# Fitting a nanobody to a Knr4/Smi1-like protein

An acidic surface with scattered hydrophobic patches poses an awkward chemical problem. A binder gains by covering the greasy side chains, but every carboxylate it buries along the way loses water and needs a new partner. Our target, a Knr4/Smi1-like domain-containing protein from Pseudomonas, presents such a mixture.

Target sequence: MSMYLDYQNAKGKGSLIDRMIPISPNDEAAIRALYPAIPADYIDFLLTVGAGEIGDAAFELYSGPVEPEEIYGDSDGVENVLLIGDDLQGYNVGYDIDTWNVVEIDPTNRRTRKVASNFESFIRALVTTYS

The binder is a 121-residue nanobody (VHH), numbered sequentially rather than by an antibody scheme.

Starting sequence: QVQLVESGGGLVQAGGSLRLSCAASGFTTWSSFTRWYRQAPGKEREWVAAISDRDDMQYYADSVKGRFTISRDNAKNTVYLQMNSLKPEDTAVYYCNVFNGKRSEFAKFYWGQGTQVTVSA

Folding the sequences together gives this model.
């Protein structure tokens, strides 16, 4: 059973998540093949609520994890990070793959700061703050 | 297949203006944000501005607010970065990027080749 039934029920009713687009089972399979340890609460959200723009929160959740090289051109200082979105202000959000904590990456020095212990806590705080 | 082509870079004196273009093709209906980044020699790539594909909401780094304007022409499938009041510290290669996933693949970022902007003192 999805841990996001409340969001699924709110979708289409003027919520911040209305524009999010669920990933497909094929997308899920591809993610799990590349990252077997990827947390289930993150995948549940992508499958059942979706990816993309989170309304007035000014945040884009990617439809899957992104290697730092894809965004930064290299992985210097962020070798242990897997990116999952950004705040449209230059800060990425990602996973620390050693702990699976959610971290924010400062774009000026690539230092990480823990912002949540898991994806569910992160995403619920974000949606609550801008509701 | 998604392709991005930047243009409009060049040499300009401080205080001048340039307009960069990012022409896009091959996009799906999955919306994302089009972003501009820049990278100066010996420095890390930094985010500059973003525009939402759906509602044209615009976002800027503090270092460029009030001087740069991002905009979109949907008929031409092109995003622009109007750069006014240019400073020597704006010298960099400017890249546009789009986050857009295919339905059967997880997320990908697509980058252009970059366009050089050089601002002389």
């Amino acid at each position: 059973m999805s841990m996001y039934l409340d969001y699924q029920n709110a979708k289409g009713k003027g919520s911040l998540i209305d524009r999010m687009i669920p990933i497909s089972p094929n997308d899920e399979a591809a993610i799990r093949a590349l990252y077997p340890a990827i947390p289930a609460d993150y995948i549940d959200f992508l499958l059942t609520v979706g990816a993309g723009e989170i309304g007035d929160a000014a945040f884009e959740l990617y439809s899957g994890p992104v290697e730092p090289e894809e965004i930064y051109g290299d992985s210097d200082g962020v070798e242990n990070v897997l990116l999952i979105g950004d705040d449209l202000q230059g800060y990425n959000v990602g996973y620390d793959i050693d702990t699976w904590n959610v971290v924010e990456i400062d774009p000026t020095n690539r230092r990480t700061r823990k912002v949540a212990s898991n994806f569910e806590s992160f995403i619920r705080a974000l949606v609550t703050t801008y509701s | 297949q998604v392709q991005l082509v930047e243009s409009g870079g060049g040499l300009v004196q401080a205080g001048g203006s340039l307009r960069l273009s990012c022409a896009a093709s091959g996009f799906t209906t999955w919306s994302s944000f089009t972003r501009w980044y820049r990278q100066a020699p010996g420095k890390e790539r930094e985010w500059v501005a973003a525009i939402s594909d759906r509602d044209d909401m615009q976002y800027y780094a503090d270092s460029v607010k009030g001087r740069f304007t991002i905009s979109r022409d949907n008929a031409k499938n092109t995003v622009y970065l109007q750069m006014n009041s240019l400073k020597p510290e704006d010298t960099a290669v400017y890249y546009c990027n789009v986050f857009n996933g295919k339905r059967s693949e997880f997320a990908k970022f697509y980058w252009g080749q970059g366009t050089q902007v050089t601002v002389s003192a």

All structures and binding effects here are computed, with nothing measured at the bench. Each mutant is built from, and compared with, the best design so far.

## The CDR loops

After F33L+E105M, does the nanobody bind more or less tightly?

Prediction: Less tightly. The binder trades an aromatic ring in CDR1 and a charge in CDR3 for flexible hydrophobic side chains. Neither the start nor this mutant can be placed reliably on the target, so contacts offer no explanation.

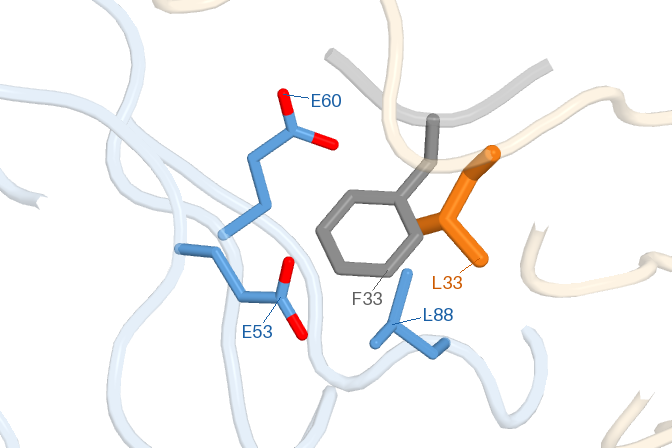
F33L, with the old side chain in gray, the new one in orange, and target E53, E60 and L88 in blue. Here and below, any dashes link polar atoms that lie close in one sampled model; the discussion ignores those that don't recur across predictions.

Would you keep or drop A107P?

Prediction: Drop it; modelled binding suffers. Proline restricts the CDR3 backbone, but with the pose still uncertain, its effect at the interface is unclear.

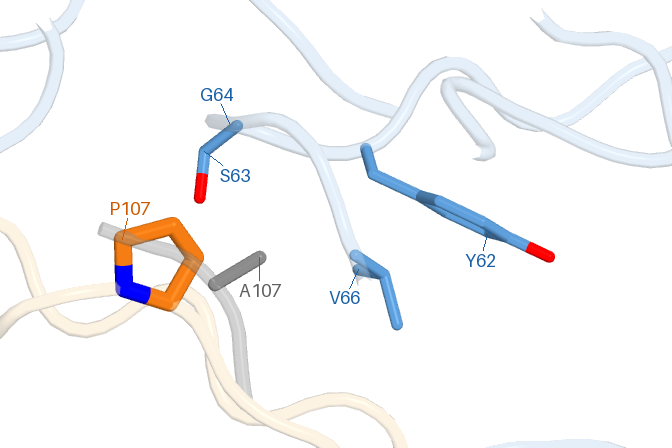
A107P with target Y62, S63, G64 and V66.

Does S32E+R54W enhance binding?

Prediction: No, it reduces expected binding. There is no dependable pose to inspect. Both mutations make the binder more negative, which might be unhelpful against an acidic target.

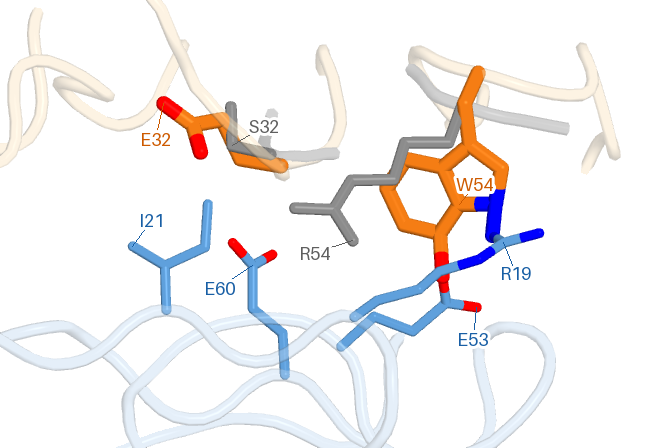
S32E+R54W with target R19, I21, E53 and E60.

Does F33Y+R35Y make a better or a worse binder?

Prediction: A worse one. CDR1 gains tyrosines and loses a positive charge without settling on the target, and neither mutation can be singled out.

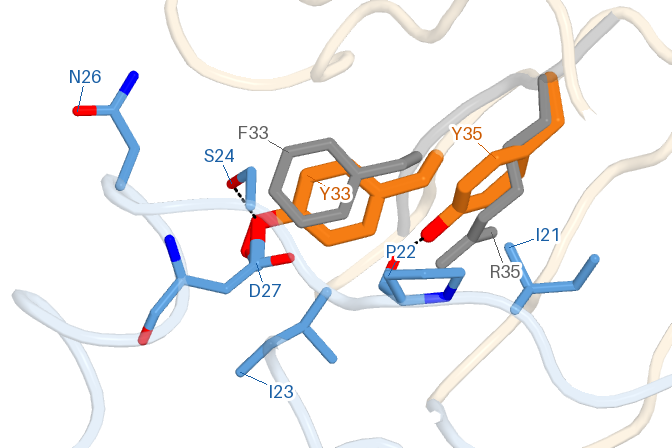
F33Y+R35Y, with the old binder overlaid on the new pose, beside target I21 to S24, N26 and D27.

What is the effect of R35Y+S104H?

Prediction: Unfavourable; computed binding weakens. Binder R35 is again replaced, hinting that its charge is useful, but the accompanying CDR3 mutation and an unresolved pose leave that open.

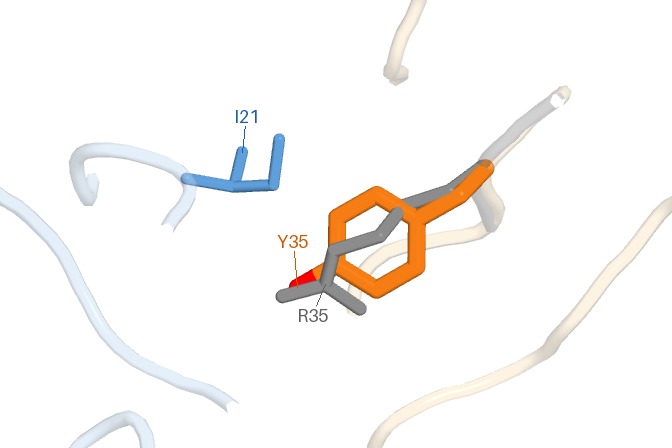
R35Y, with the old binder overlaid on the new pose, beside target I21.

After M57T, is binding tighter or looser?

Prediction: Apparently neither. The shorter, more polar threonine in CDR2 makes no lasting contact with the target, and the starting design stays.

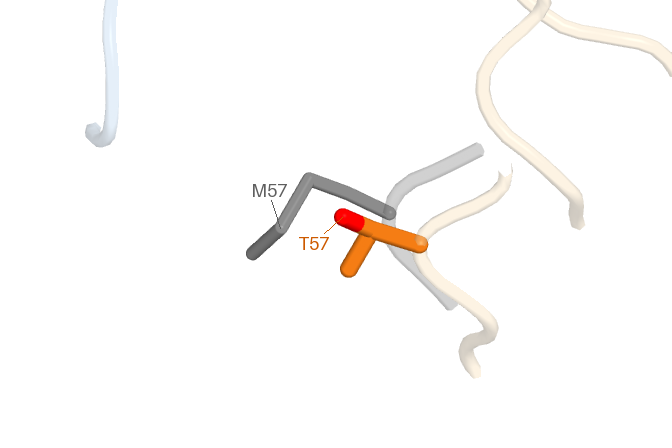
M57T, with no target residue near enough to draw.

Would you keep or drop F33L on its own?

Prediction: Either way; modelled binding hardly shifts. The pose remains uncertain, and binder F33 is retained. This suggests that the earlier F33L+E105M penalty involves E105M, alone or in combination.

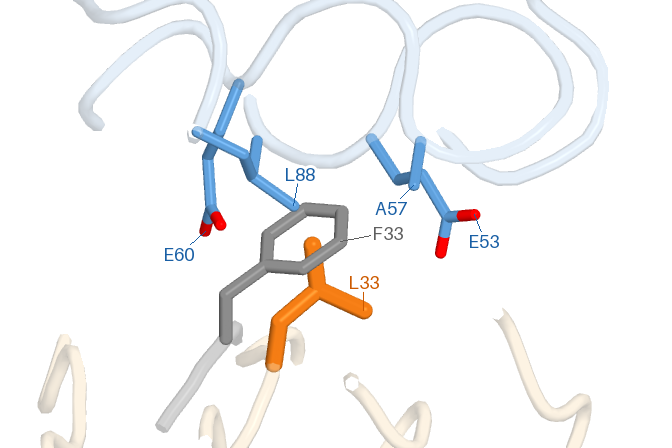
F33L with target E53, A57, E60 and L88.

## Along CDR3 and the edge of CDR2

Does S104D+A107P enhance binding?

Prediction: Yes, computed binding improves, and both mutations carry forward. A credible pose now emerges. Binder D104 hydrogen-bonds to target S24 and N26, rests against N26, and makes a backbone hydrogen bond with target D27, despite their like charges. Binder P107 sits against target G64.

Because A107P alone fares worse, the aspartate appears necessary for this gain, perhaps in cooperation with the proline. Aspartate is a good hydrogen-bond acceptor, suited to serine and asparagine partners.

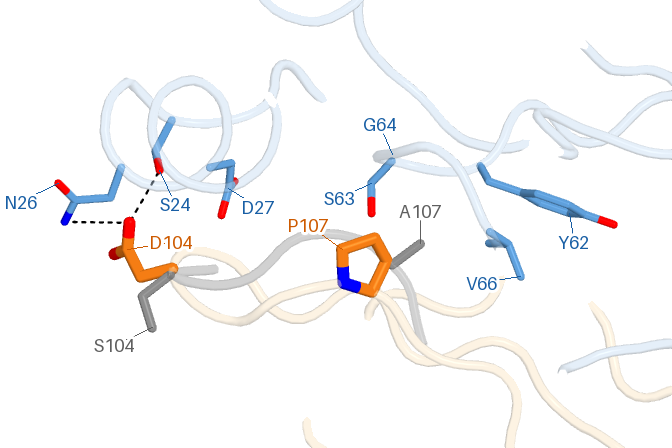
S104D+A107P with target S24, N26, D27, Y62, S63, G64 and V66.

Is the binder better or worse with F109M?

Prediction: Neither; it stays comparable, and F109 remains. Methionine covers the same target patch as phenylalanine, formed by Y62, V66 and I71, so the ring seems dispensable. Elsewhere, gains and losses may cancel: binder E44 meets target R110, for example, while binder W30 leaves target A51 and S63.

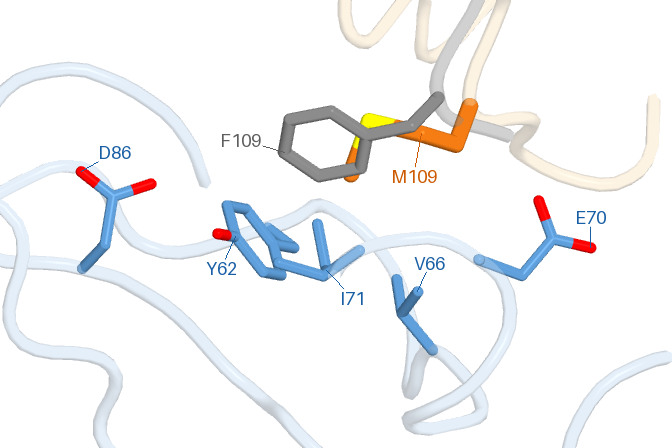
F109M with target Y62, V66, E70, I71 and D86.

What effect does M57T have in this background?

Prediction: Favourable; expected binding improves, and T57 joins the best design so far. Neither side chain touches the target consistently, so the benefit looks indirect. Binder S32 now lies against target E60, binder S52 hydrogen-bonds to target E53, and binder R54 to the backbone of target R19. The β-branched threonine may adjust CDR2 in a way that only matters once the binder has a settled pose.

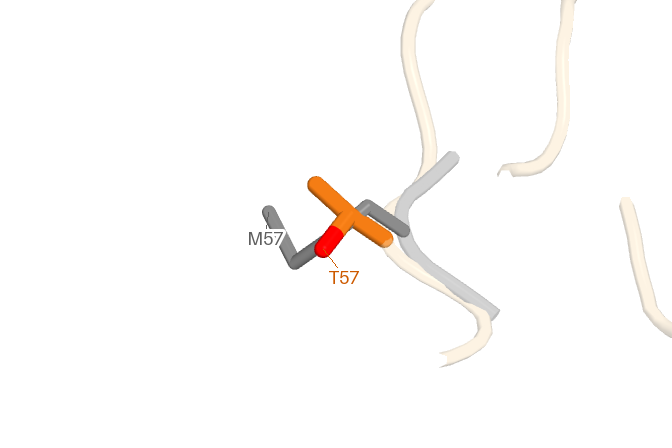
M57T, with no target residue within drawing range.

After F109L, does the nanobody hold on more or less tightly?

Prediction: Less tightly, so F109 stays. Leucine reaches target I71 but gives up Y62 and V66, with no new partner of its own. The salt bridge from binder E44 to target R110 also disappears, as does the contact of binder W47 with target G90, suggesting a disturbance that spreads to the framework.

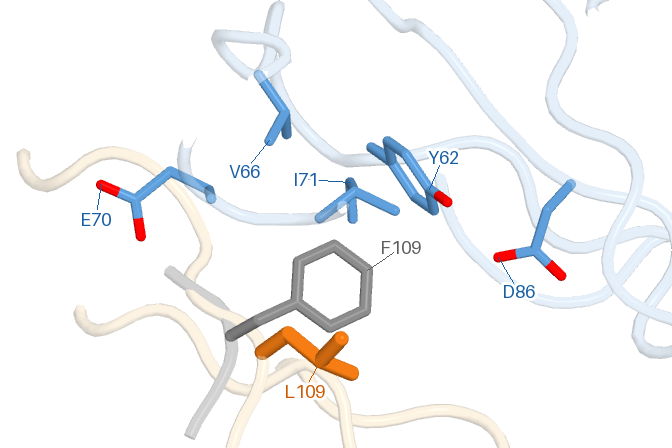
F109L with target Y62, V66, E70, I71 and D86.

## CDR1 and the target's glutamates

Would you keep or drop F33L now?

Prediction: Drop it; modelled binding suffers badly. Binder F33 lies against target E53, E60 and L88, whereas the leucine mutant no longer has a reliable pose. The same mutation may look harmless in the starting design simply because there is no settled interface to lose.

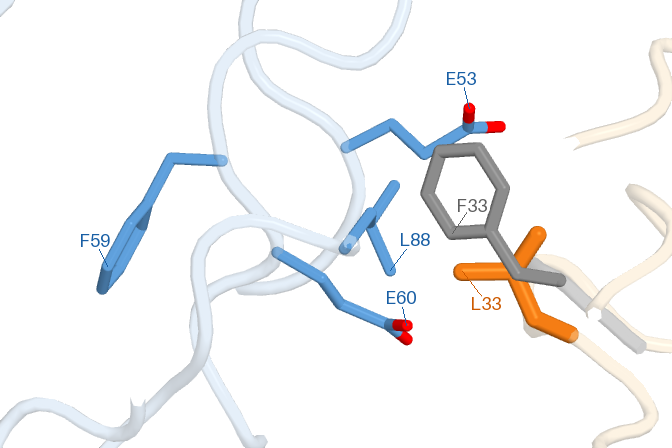
F33L with target E53, F59, E60 and L88.

Does F33Y enhance binding?

Prediction: No, computed binding falls, and the mutant is set aside. Tyrosine preserves the ring's contacts and adds a hydrogen bond to target E53. However, binder S32 loses touch with target E60, and binder R54 comes close to the like charge of target R19. Accommodating the hydroxyl may cost more than its bond returns.

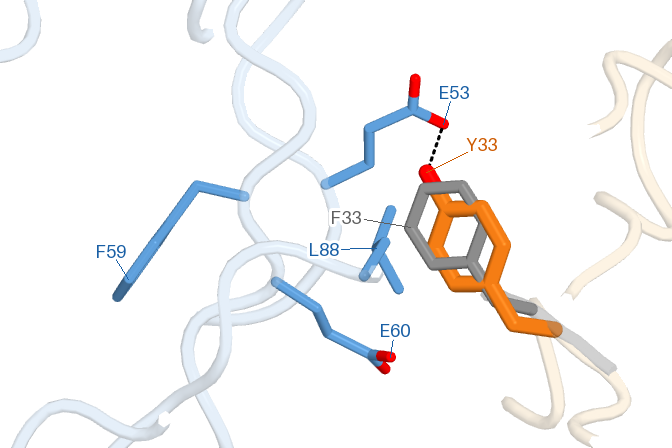
F33Y with target E53, F59, E60 and L88.

Does F33S make a better or a worse binder?

Prediction: A far better one, and S33 is kept. Serine gives up the ring's packing but hydrogen-bonds to target E53 and makes a backbone hydrogen bond with target E60. Binder W30 gains contact with target I23, binder A50 with target L88, and binder D53 forms a backbone hydrogen bond with target E53. Losses include the salt bridge from binder D55 to target R19.

Since tyrosine also bonds to target E53, that bond alone is an unlikely explanation. A side chain that is both small and polar probably satisfies the glutamates while letting its neighbours approach.

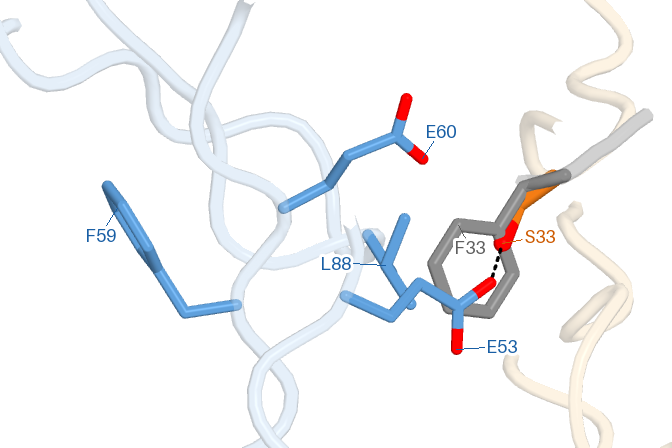
F33S with target E53, F59, E60 and L88.

## The flanks of CDR3 and the CDR2 turn

How does F109A affect binding?

Prediction: Favourably; modelled binding improves, and A109 carries forward. Alanine leaves target Y62, V66 and I71 to nestle against target E70, with a backbone hydrogen bond. Binder F99 meanwhile exchanges target S63 for I71. A very short side chain may permit a backbone approach that phenylalanine, methionine and leucine do not.

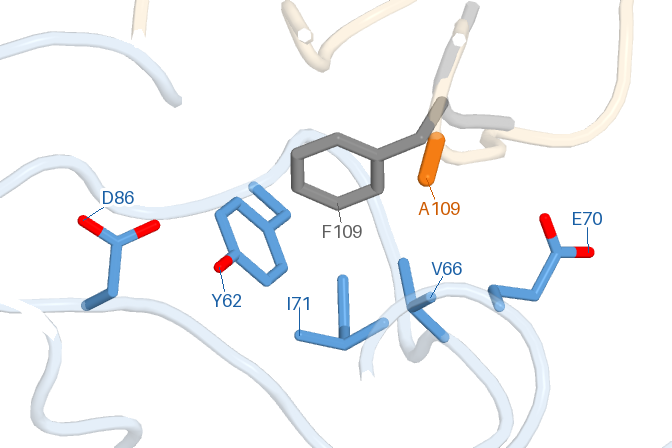
F109A with target Y62, V66, E70, I71 and D86.

After D53L+D104S, is binding stronger or weaker?

Prediction: Weaker, so both aspartates stay. Binder L53 preserves the backbone hydrogen bond with target E53. Binder S104, however, loses the aspartate's hold on target S24 and N26 and only grazes D27. Binder R103 also loses its bond to the backbone of target P22, and binder W30 slips off target I21 and A51. The contacts point toward D104S, though the paired mutations prevent a firm assignment.

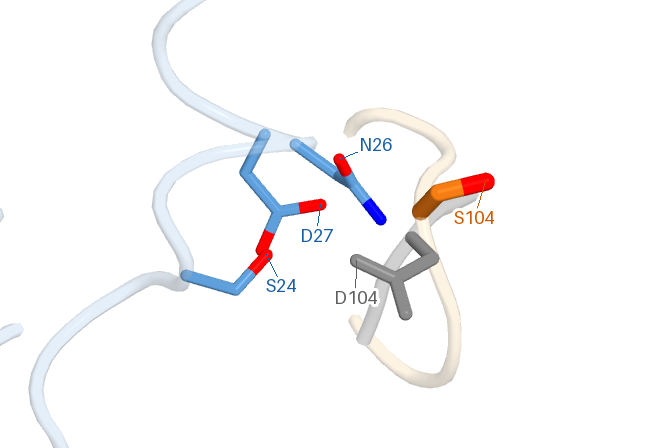
D104S with target S24, N26 and D27.

Would you keep or drop D55S+F99V?

Prediction: Keep it; expected binding improves. Binder D55 sits near the like charge of target D56, and serine plausibly relieves that repulsion without making a stable contact itself. Binder V99 retains target Y62 while releasing V66 and I71.

Elsewhere, binder R35 meets target L88, and binder T57 and Y59 gain contacts with target A57, although the salt bridge from binder R54 to target D56 is lost. Charge relief, reduced bulk or both could be responsible.

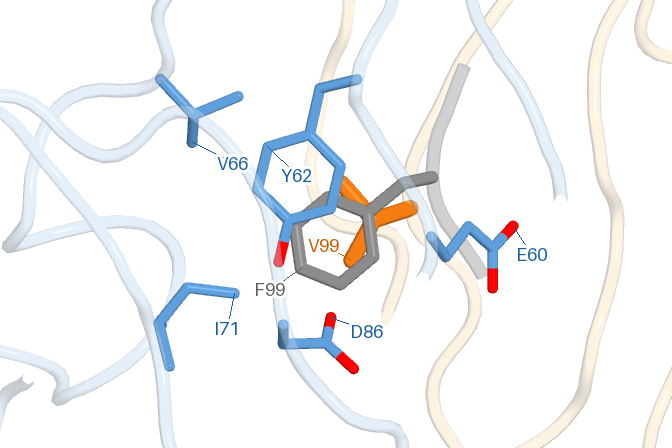
F99V with target E60, Y62, V66, I71 and D86.

## The whole interface

The best design overall carries F33S+D55S+M57T+F99V+S104D+A107P+F109A. It has a confidently modelled interface and is predicted to bind far better than the start.

Final sequence: QVQLVESGGGLVQAGGSLRLSCAASGFTTWSSSTRWYRQAPGKEREWVAAISDRSDTQYYADSVKGRFTISRDNAKNTVYLQMNSLKPEDTAVYYCNVVNGKRDEFPKAYWGQGTQVTVSA

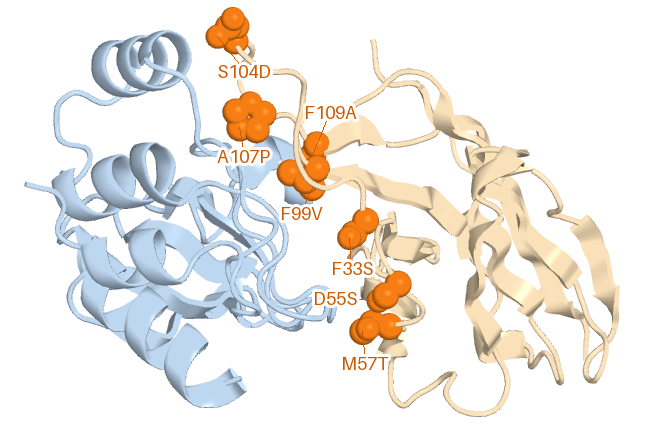
The final complex, with the target in pale blue, the binder in pale orange, and side chains that differ from the start as orange spheres.

## What this target wants from a binder

The predictions favor polar partners for the target's acids. In the final design, binder S33 hydrogen-bonds to target E60, binder R35 forms salt bridges with target E60 and D86, and binder S52 bonds to target E53. In CDR3, they favor an acceptor, D104, facing target S24, together with P107 against target S63, G64 and V66. A small residue at binder position 109 suits the approach to target E70, and threonine is preferred to methionine at binder position 57.

Aromatic residues cover the hydrophobic patches: binder W30 on target I21 and I23, binder F106 on target A30, I31 and L34, and binder W47 and Y59 around target L88. The framework also supplies W111 against target I71 and E44 opposite target R110.

The predictions argue against bulk at binder position 33 and leucine at 109. Less certainly, because the evidence comes from paired mutations, they discourage removing binder R35 or D104, or leaving an acid at binder position 55 beside target D56.